# Mutating a minibinder against lysozyme

The target was lysozyme: MALDTTQTGAIAPAFALLPAKMAGKRATVMLLAIGLQESRLQFRRQIGGPARGLWQFEQAGGVRGVLTHPASRPHALEVCAARDVEPTAPAVYEALERDDVLAAAFARLLLWTDPKPLPALGQVQDAWDLYARVWRPGKPHPQTWEAIYAQALAAVQ

The starting minibinder was: ERLERRRREYRALNEILQEVLDESILSPDSPDEIIEKARRRGEEAVARGIVSARMLERFAAAQRER

This is the structural model for those sequences.
């Protein structure tokens, strides 16, 4: 299942590039749930559209946001250096569909730009509200979230 | 106008893909199975003139590449 391979192949390595306070089960659940909602953790390129990587970033949206927000920018620069990617929106955007570690790190940093703490494990509605507020999906699809969140939660417990 | 038609076709195809993805939550399919289900559902859109058959096949092939 893509949940296990994403945790070990993308999320854990991404957390190793970030301060320890950004890691942990609450962050992992959020990244797994958002990734499942956005791409089923399987599709890295929106054909005919702008979204890229497992967390479906857009260049002028989340990528630029992570690179410019004062809370995330210093960490984004360190991540880009660690992944050998120029710390510019175009370069990061181009790399996201080929580098799941970079993508997971940027997904965590996008959550870091939100002022509220991460929801506790099991707070499914708070998790949805954070996702919707931060990713701003054009078609939110809340009807899938409960099942998706349950899968993500089970994977970290 | 041609660009607008192409944008509408991609939007329709991505909506079909999303419907198939939503259905796969309880019964997970492989990426290839998801793409094939979307292609078959897209044949109805081709029959109604919403997307061209060439665009449907191009979309499915591009999904298989990455």

All structures and binding outcomes described here were predicted by computation, not measured.

## 1. p.Glu15Gln and p.Leu21Val

The mutant carrying p.Glu15Gln and p.Leu21Val, both in binder helix 1, was predicted to bind worse than the starting design, which remained the reference. Glu15 had formed a salt bridge with target Lys139, and Leu21 had rested against target Arg40 and Phe43. The mutant could not be placed reliably, but a lost charge and a shorter hydrophobic side chain were both plausible costs.

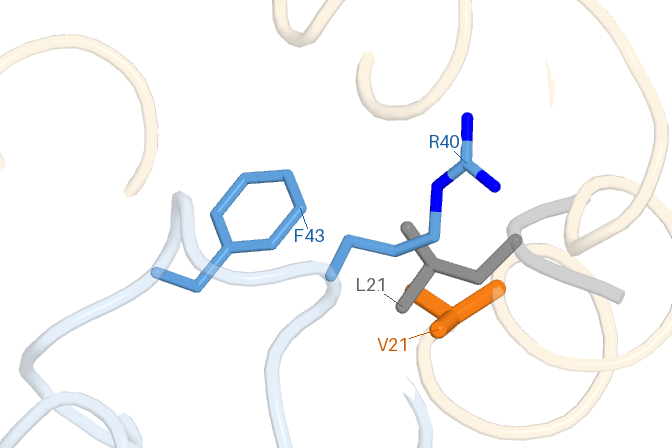
The p.Leu21Val site with target Arg40 and Phe43, showing the old side chain in gray, the new one in orange and target residues in blue. In every panel, a dashed line is a polar contact in that particular model; the discussion ignores those that don't recur across predictions.

## 2. p.Tyr10Ser and p.Glu15Ala

Predicted affinity decreased with p.Tyr10Ser and p.Glu15Ala in helix 1, and neither was kept. Tyr10 had covered target Ile47 and Gly48, a surface serine is probably too small to span, and alanine could not pair with target Lys139. No dependable complex emerged, and either loss could have been responsible.

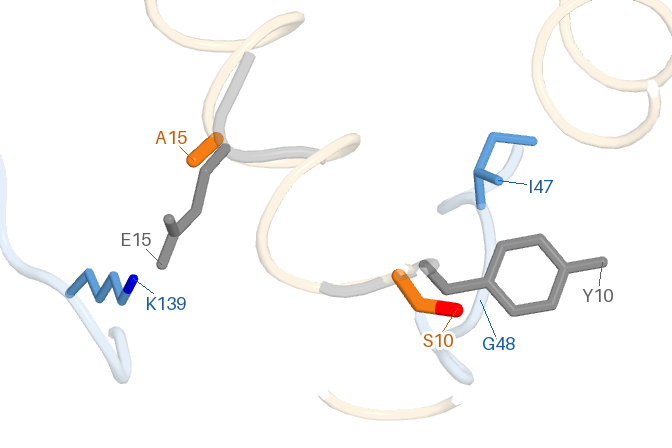
The p.Tyr10Ser and p.Glu15Ala sites with target Ile47, Gly48 and Lys139.

## 3. p.Leu21Met

On its own, p.Leu21Met in helix 1 was expected to enhance affinity, and this mutant became the reference. Met21 still lay against target Arg40 and Phe43, although the backbone hydrogen bond from Leu21 to that arginine disappeared. The contacts did not explain the gain; perhaps the longer, unbranched side chain fitted more comfortably.

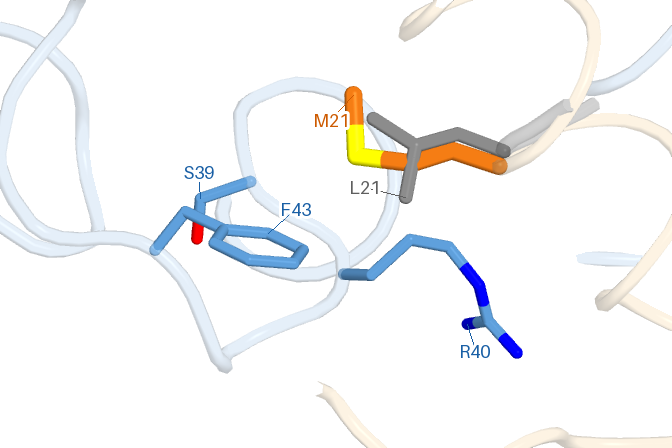
The p.Leu21Met site with target Ser39, Arg40 and Phe43.

## 4. p.Gln18Arg and p.Ile34Met

With p.Gln18Arg in helix 1 and p.Ile34Met in helix 2, the mutant scored above the reference and replaced it. Arg18 retained the contact with target His141 and added hydrogen bonds to the backbone of target Gln37 and Glu38. Arginine suits this role, being long and rich in donors for carbonyl oxygens. Ile34 had touched only target Phe43, whereas Met34 also reached target Arg40 and Gln42. Either mutation may have helped.

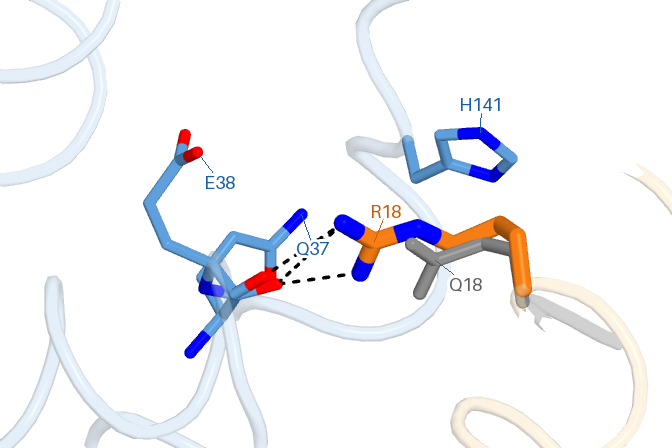
The p.Gln18Arg site with target Gln37, Glu38 and His141.

## 5. p.Arg18Leu and p.Met34Gln

At the same positions, p.Arg18Leu and p.Met34Gln sharply decreased predicted affinity and were discarded. The binding geometry was uncertain, but leucine's side chain could not supply the hydrogen bonds of Arg18. Glutamine, meanwhile, put a polar amide where methionine had met the ring of target Phe43, probably a poorer match.

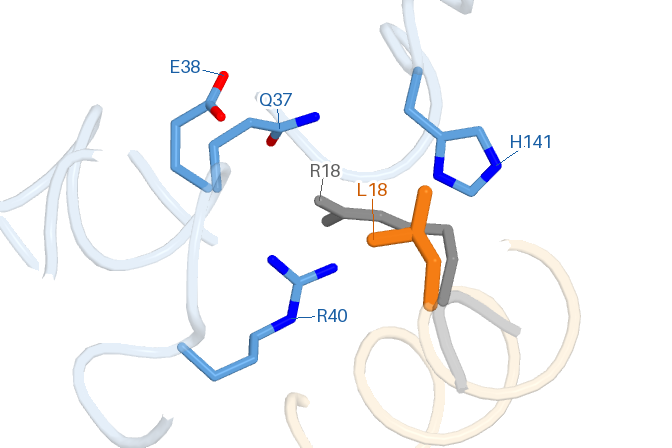
The p.Arg18Leu site with target Gln37, Glu38, Arg40 and His141.

## 6. p.Arg11Ala

The helix 1 mutation p.Arg11Ala left predicted affinity essentially unchanged and was not retained. Neither residue engaged the target consistently, which fitted the neutral result. Elsewhere, binder Ile25 lost contact with target Ala147 at no evident cost.

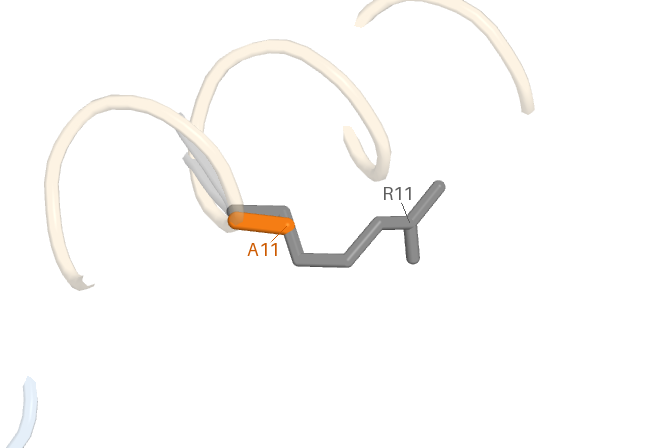
The p.Arg11Ala site, with no target residue near enough to draw.

## 7. p.Ser24Trp and p.Ile35Met

The mutant combining p.Ser24Trp in helix 1 with p.Ile35Met in helix 2 was far less likely to bind, by the model, so the reference stood. Ser24 had hydrogen-bonded to target Arg40 through both backbone and side chain, while Ile35 had leaned on target Phe43. Tryptophan removed the hydroxyl and may have crowded the arginine, although without a trustworthy complex, and with Ile35 also changed, this remained conjecture.

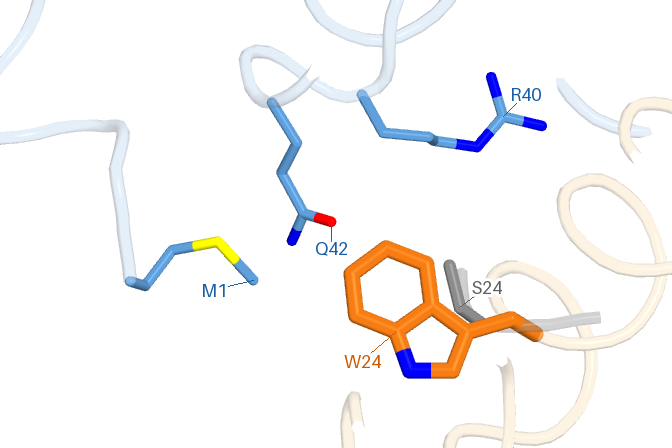
The p.Ser24Trp site with target Met1, Arg40 and Gln42.

## 8. p.Asn14Tyr, p.Ser24Asn and p.Ile25Phe

Together, p.Asn14Tyr, p.Ser24Asn and p.Ile25Phe in helix 1 were expected to reduce affinity greatly and were rejected. Asn14 had hydrogen-bonded to the backbone of target Ile47, and Ser24 to target Arg40. Ile25 had nestled among target Arg40, Thr144, Ala147 and Ile148. Every replacement was larger, suggesting crowding or disrupted hydrogen bonds, but the mutant's position was too uncertain to tell.

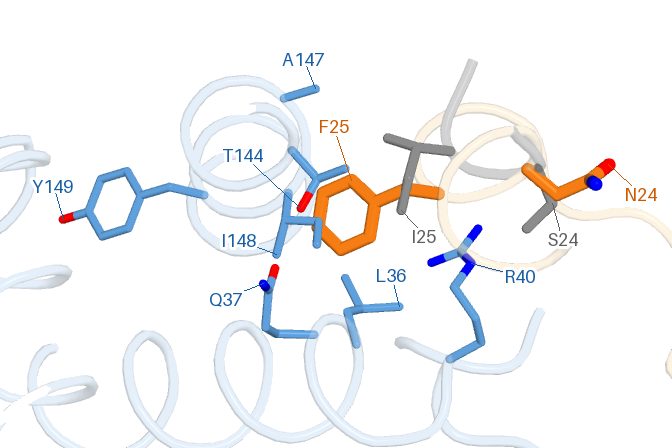
The p.Ile25Phe and p.Ser24Asn sites, with the mutant laid onto the reference pose beside target Leu36, Gln37, Arg40, Thr144, Ala147, Ile148 and Tyr149.

## 9. p.Tyr10Leu, p.Ala62Glu and p.Gln63Leu

A mutant with p.Tyr10Leu in helix 1 and p.Ala62Glu and p.Gln63Leu in helix 3 scored below the reference and was set aside. All three original residues had contacted target Ile47. Glu62 and Leu63 still did, and Leu63 also reached target Phe43, but Leu10 only grazed target Ile47 and Gly48. Losing the broad tyrosine ring was a plausible cause, as was placing a carboxylate beside a hydrophobic side chain.

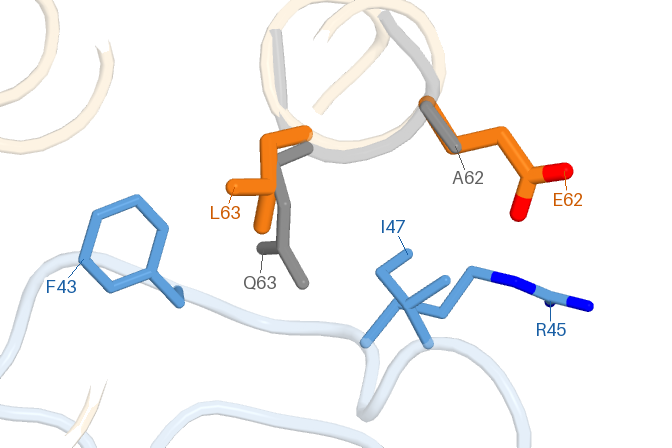
The p.Gln63Leu and p.Ala62Glu sites with target Phe43, Arg45 and Ile47.

## 10. p.Pro31Ala and p.Arg54Glu

Introducing p.Pro31Ala in helix 2 and p.Arg54Glu in helix 3 made no clear difference to predicted affinity, and the reference stayed. Ala31 preserved proline's contacts with target Gln42 and Phe43, and the backbones of binder Ala31 and Asp29 gained hydrogen bonds to that glutamine. Position 54 had no lasting target contact before or after. Extra hydrogen bonds thus did not guarantee a better prediction.

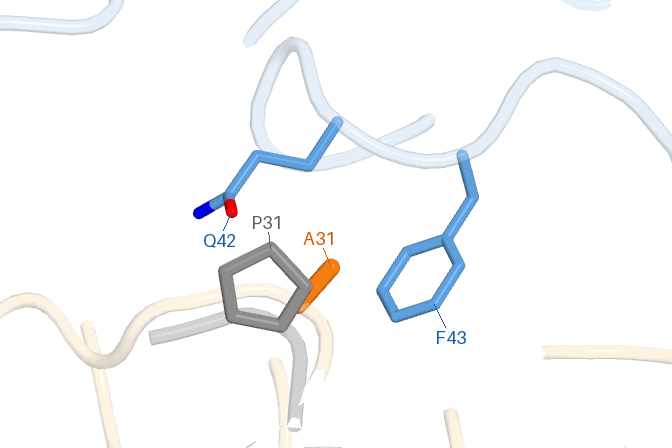
The p.Pro31Ala site with target Gln42 and Phe43.

## 11. p.Leu17Phe and p.Ala62Arg

The mutant bearing p.Leu17Phe in helix 1 and p.Ala62Arg in helix 3 was predicted to bind better and became the reference. Leu17 had only brushed target Phe43, whereas Phe17 settled against it. Arg62 kept alanine's contact with target Ile47 but brought a positive charge near target Arg45, and binder Met34 lost touch with target Gln42. Aromatic packing may have outweighed these drawbacks, though neither mutation was tested alone.

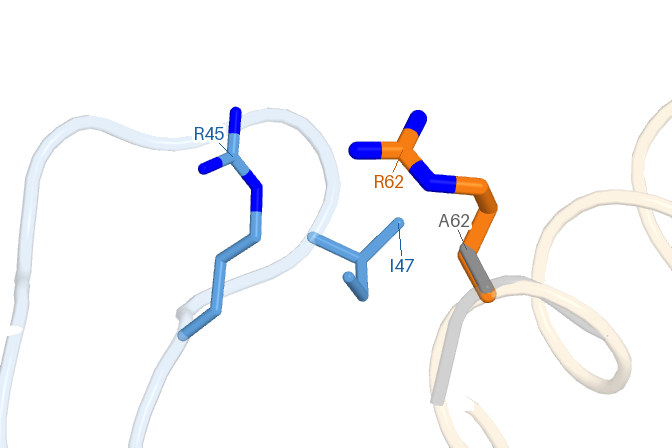
The p.Ala62Arg site with target Arg45 and Ile47.

## 12. p.Tyr10Leu and p.Phe17Leu

Predicted affinity fell steeply with p.Tyr10Leu and p.Phe17Leu in helix 1, so both aromatic residues were retained. Leu10 touched target Gly48 but no longer Ile47. Leu17 still met target Phe43, and binder Met34 regained target Gln42. As in mutant 9, leucine at position 10 covered the target loop poorly, and removing the ring at 17 may have compounded the loss.

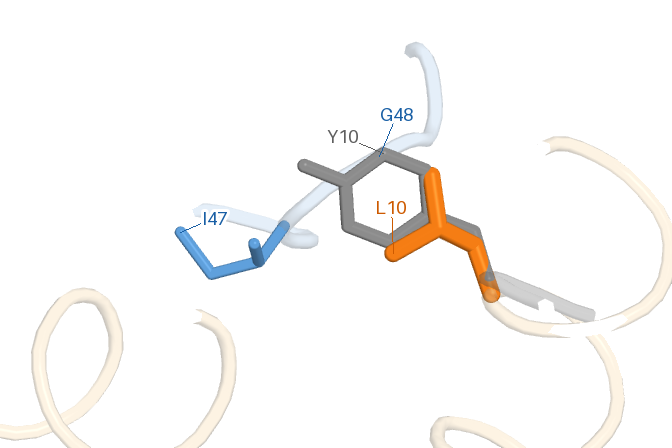
The p.Tyr10Leu site with target Ile47 and Gly48.

## 13. p.Tyr10His, p.Phe17Met and p.Ile35Val

With p.Tyr10His and p.Phe17Met in helix 1 and p.Ile35Val in helix 2, the mutant was less likely to bind, by the model, and was dropped. His10 still contacted target Ile47 and Gly48, and Met17 and Val35 still contacted target Phe43. These unchanged partners offered no explanation, although the smaller side chains may have buried less surface.

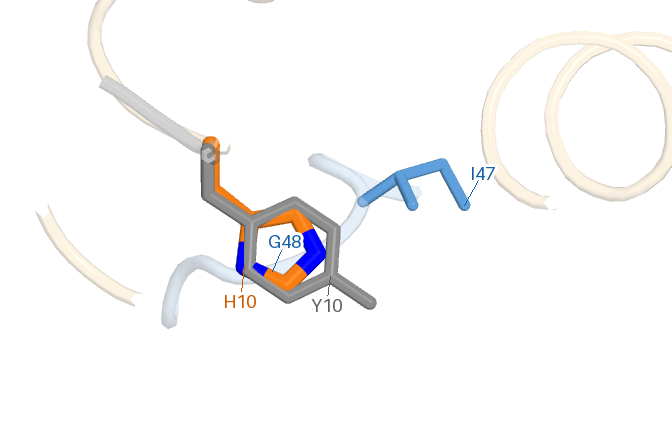
The p.Tyr10His site with target Ile47 and Gly48.

## 14. p.Tyr10Gly, p.Pro31Leu and p.Gln63Phe

The combination of p.Tyr10Gly, p.Pro31Leu and p.Gln63Phe, one in each helix, scored far below the reference and was not adopted. Tyr10 and Gln63 had both touched target Ile47, and Pro31 had met target Gln42 and Phe43. No convincing arrangement was found for the mutant. Glycine removed the ring and may have loosened helix 1, while the other, bulkier replacements may have fitted poorly.

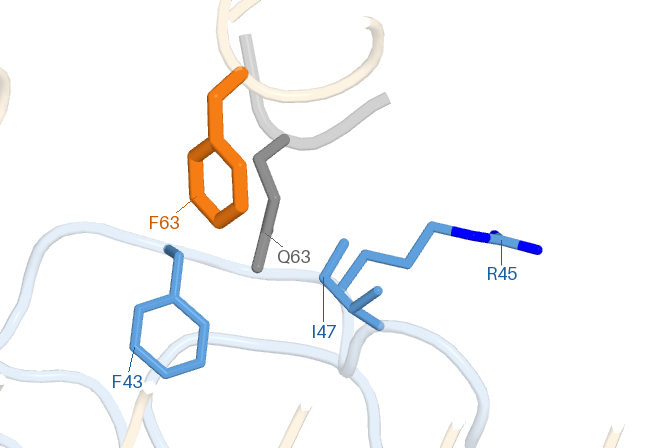
The p.Gln63Phe site with target Phe43, Arg45 and Ile47.

## 15. p.Ile25Val, p.Ile50Glu and p.Gln63Leu

With p.Ile25Val in helix 1, p.Ile50Glu in a loop and p.Gln63Leu in helix 3, predicted affinity increased, giving a new reference. Val25 gave up target Arg40 and picked up Ala147, while keeping target Thr144, Ile148 and a backbone hydrogen bond to Gln151. Leu63 spanned target Phe43 and Ile47, a reasonable hydrophobic match, where glutamine had reached only Ile47. Position 50 made no persistent target contact in either form.

Elsewhere, binder Met21 lost target Phe43, and binder Arg66 gained a backbone hydrogen bond to target Arg44 despite their like charges. No single mutation could be credited, especially as Leu63 had also appeared in the lower-scoring mutant 9.

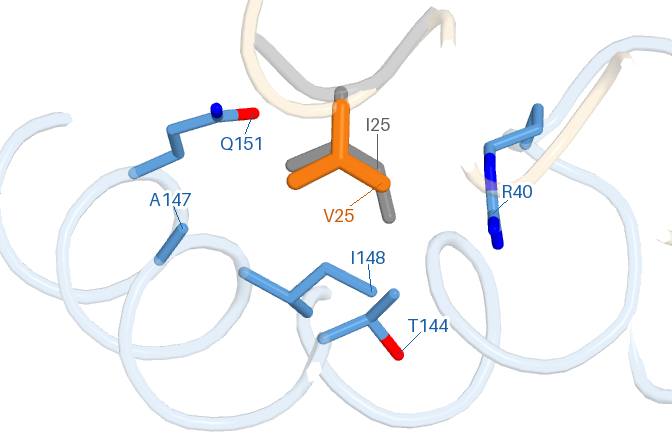
The p.Ile25Val site with target Arg40, Thr144, Ala147, Ile148 and Gln151.

## 16. p.Arg40Ala

The p.Arg40Ala mutant, altered in binder helix 2, scored about level with the reference and was not kept. Neither the binder's own Arg40 nor its replacement held a stable contact with the target, consistent with the lack of effect.

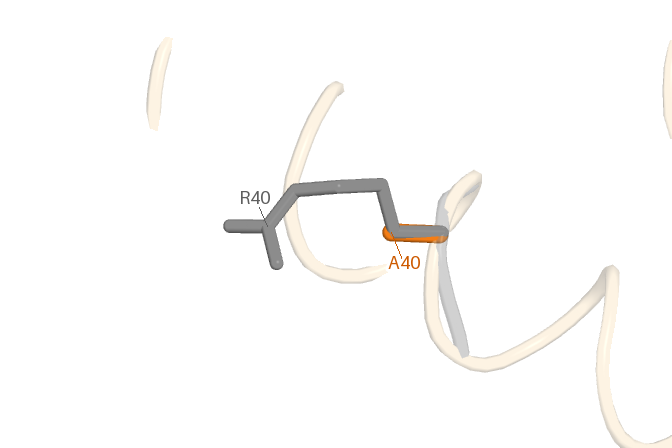
The binder's p.Arg40Ala site, with no target residue close enough to show.

## 17. p.Asn14Tyr and p.Arg66Gln

Pairing p.Asn14Tyr in helix 1 with p.Arg66Gln at the binder's C terminus was expected to reduce affinity, and the reference stood. Tyr14 lay against target Gln46 but lacked asparagine's hydrogen bond to the Ile47 backbone. Gln66 kept target Phe43, touched Arg45 and bonded to the backbone of target Arg44 and Arg45, but lost the hydrogen bond to Gln42. The lost bonds may have mattered more than the new contacts and the relief of charge repulsion.

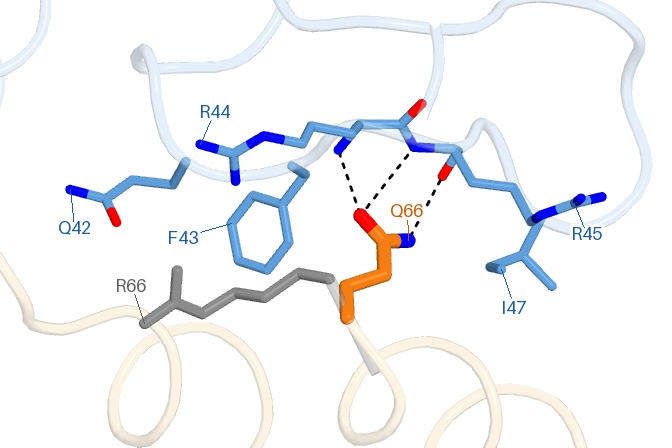
The p.Arg66Gln site with target Gln42, Phe43, Arg44, Arg45 and Ile47.

## The final design and what the predictions favored

Mutant 15 was the best overall and was predicted to bind far better than the starting design. It carried p.Leu17Phe, p.Gln18Arg, p.Leu21Met, p.Ile25Val, p.Ile34Met, p.Ile50Glu, p.Ala62Arg and p.Gln63Leu, and its interface was modelled with confidence.

Its sequence was: ERLERRRREYRALNEIFREVMDESVLSPDSPDEMIEKARRRGEEAVARGEVSARMLERFAARLRER

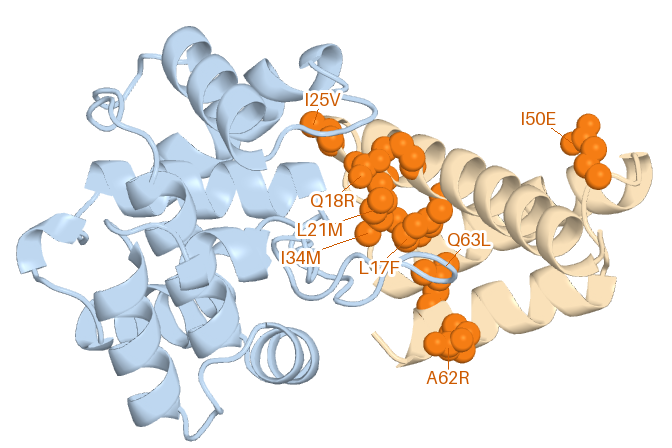
The whole final complex, with the target pale blue, the binder pale orange and side chains that differ from the start as orange spheres.

The predictions favored hydrophobic cover for Phe43 and Ile47 in the target loop. Binder Phe17, Met34, Ile35 and Leu63 gathered around the former, and Tyr10, Phe59, Arg62 and Leu63 around the latter. Large aromatic rings appeared preferable at binder positions 10 and 17. Flexible methionine at 21, against target Arg40, was the only gain traced to a single mutation.

Around this core, the favored design had polar anchors: Asn14 to the backbone of target Ile47, Glu15 to target Lys139, Arg18 to the backbone of target Gln37, Asp22 to target His141 and Arg66 to target Gln42. It also kept a small serine at 24 and a compact aliphatic residue at 25, the latter facing target Thr144, Ala147 and Ile148.

The predictions disfavored mutants that shrank binder Tyr10, neutralized Glu15, replaced Asn14 or Arg18, or put bulky aromatics at 24 or 25, although each of these changes came with others. Trimming binder arginines 11 and 40, which lacked steady target partners, brought no predicted benefit.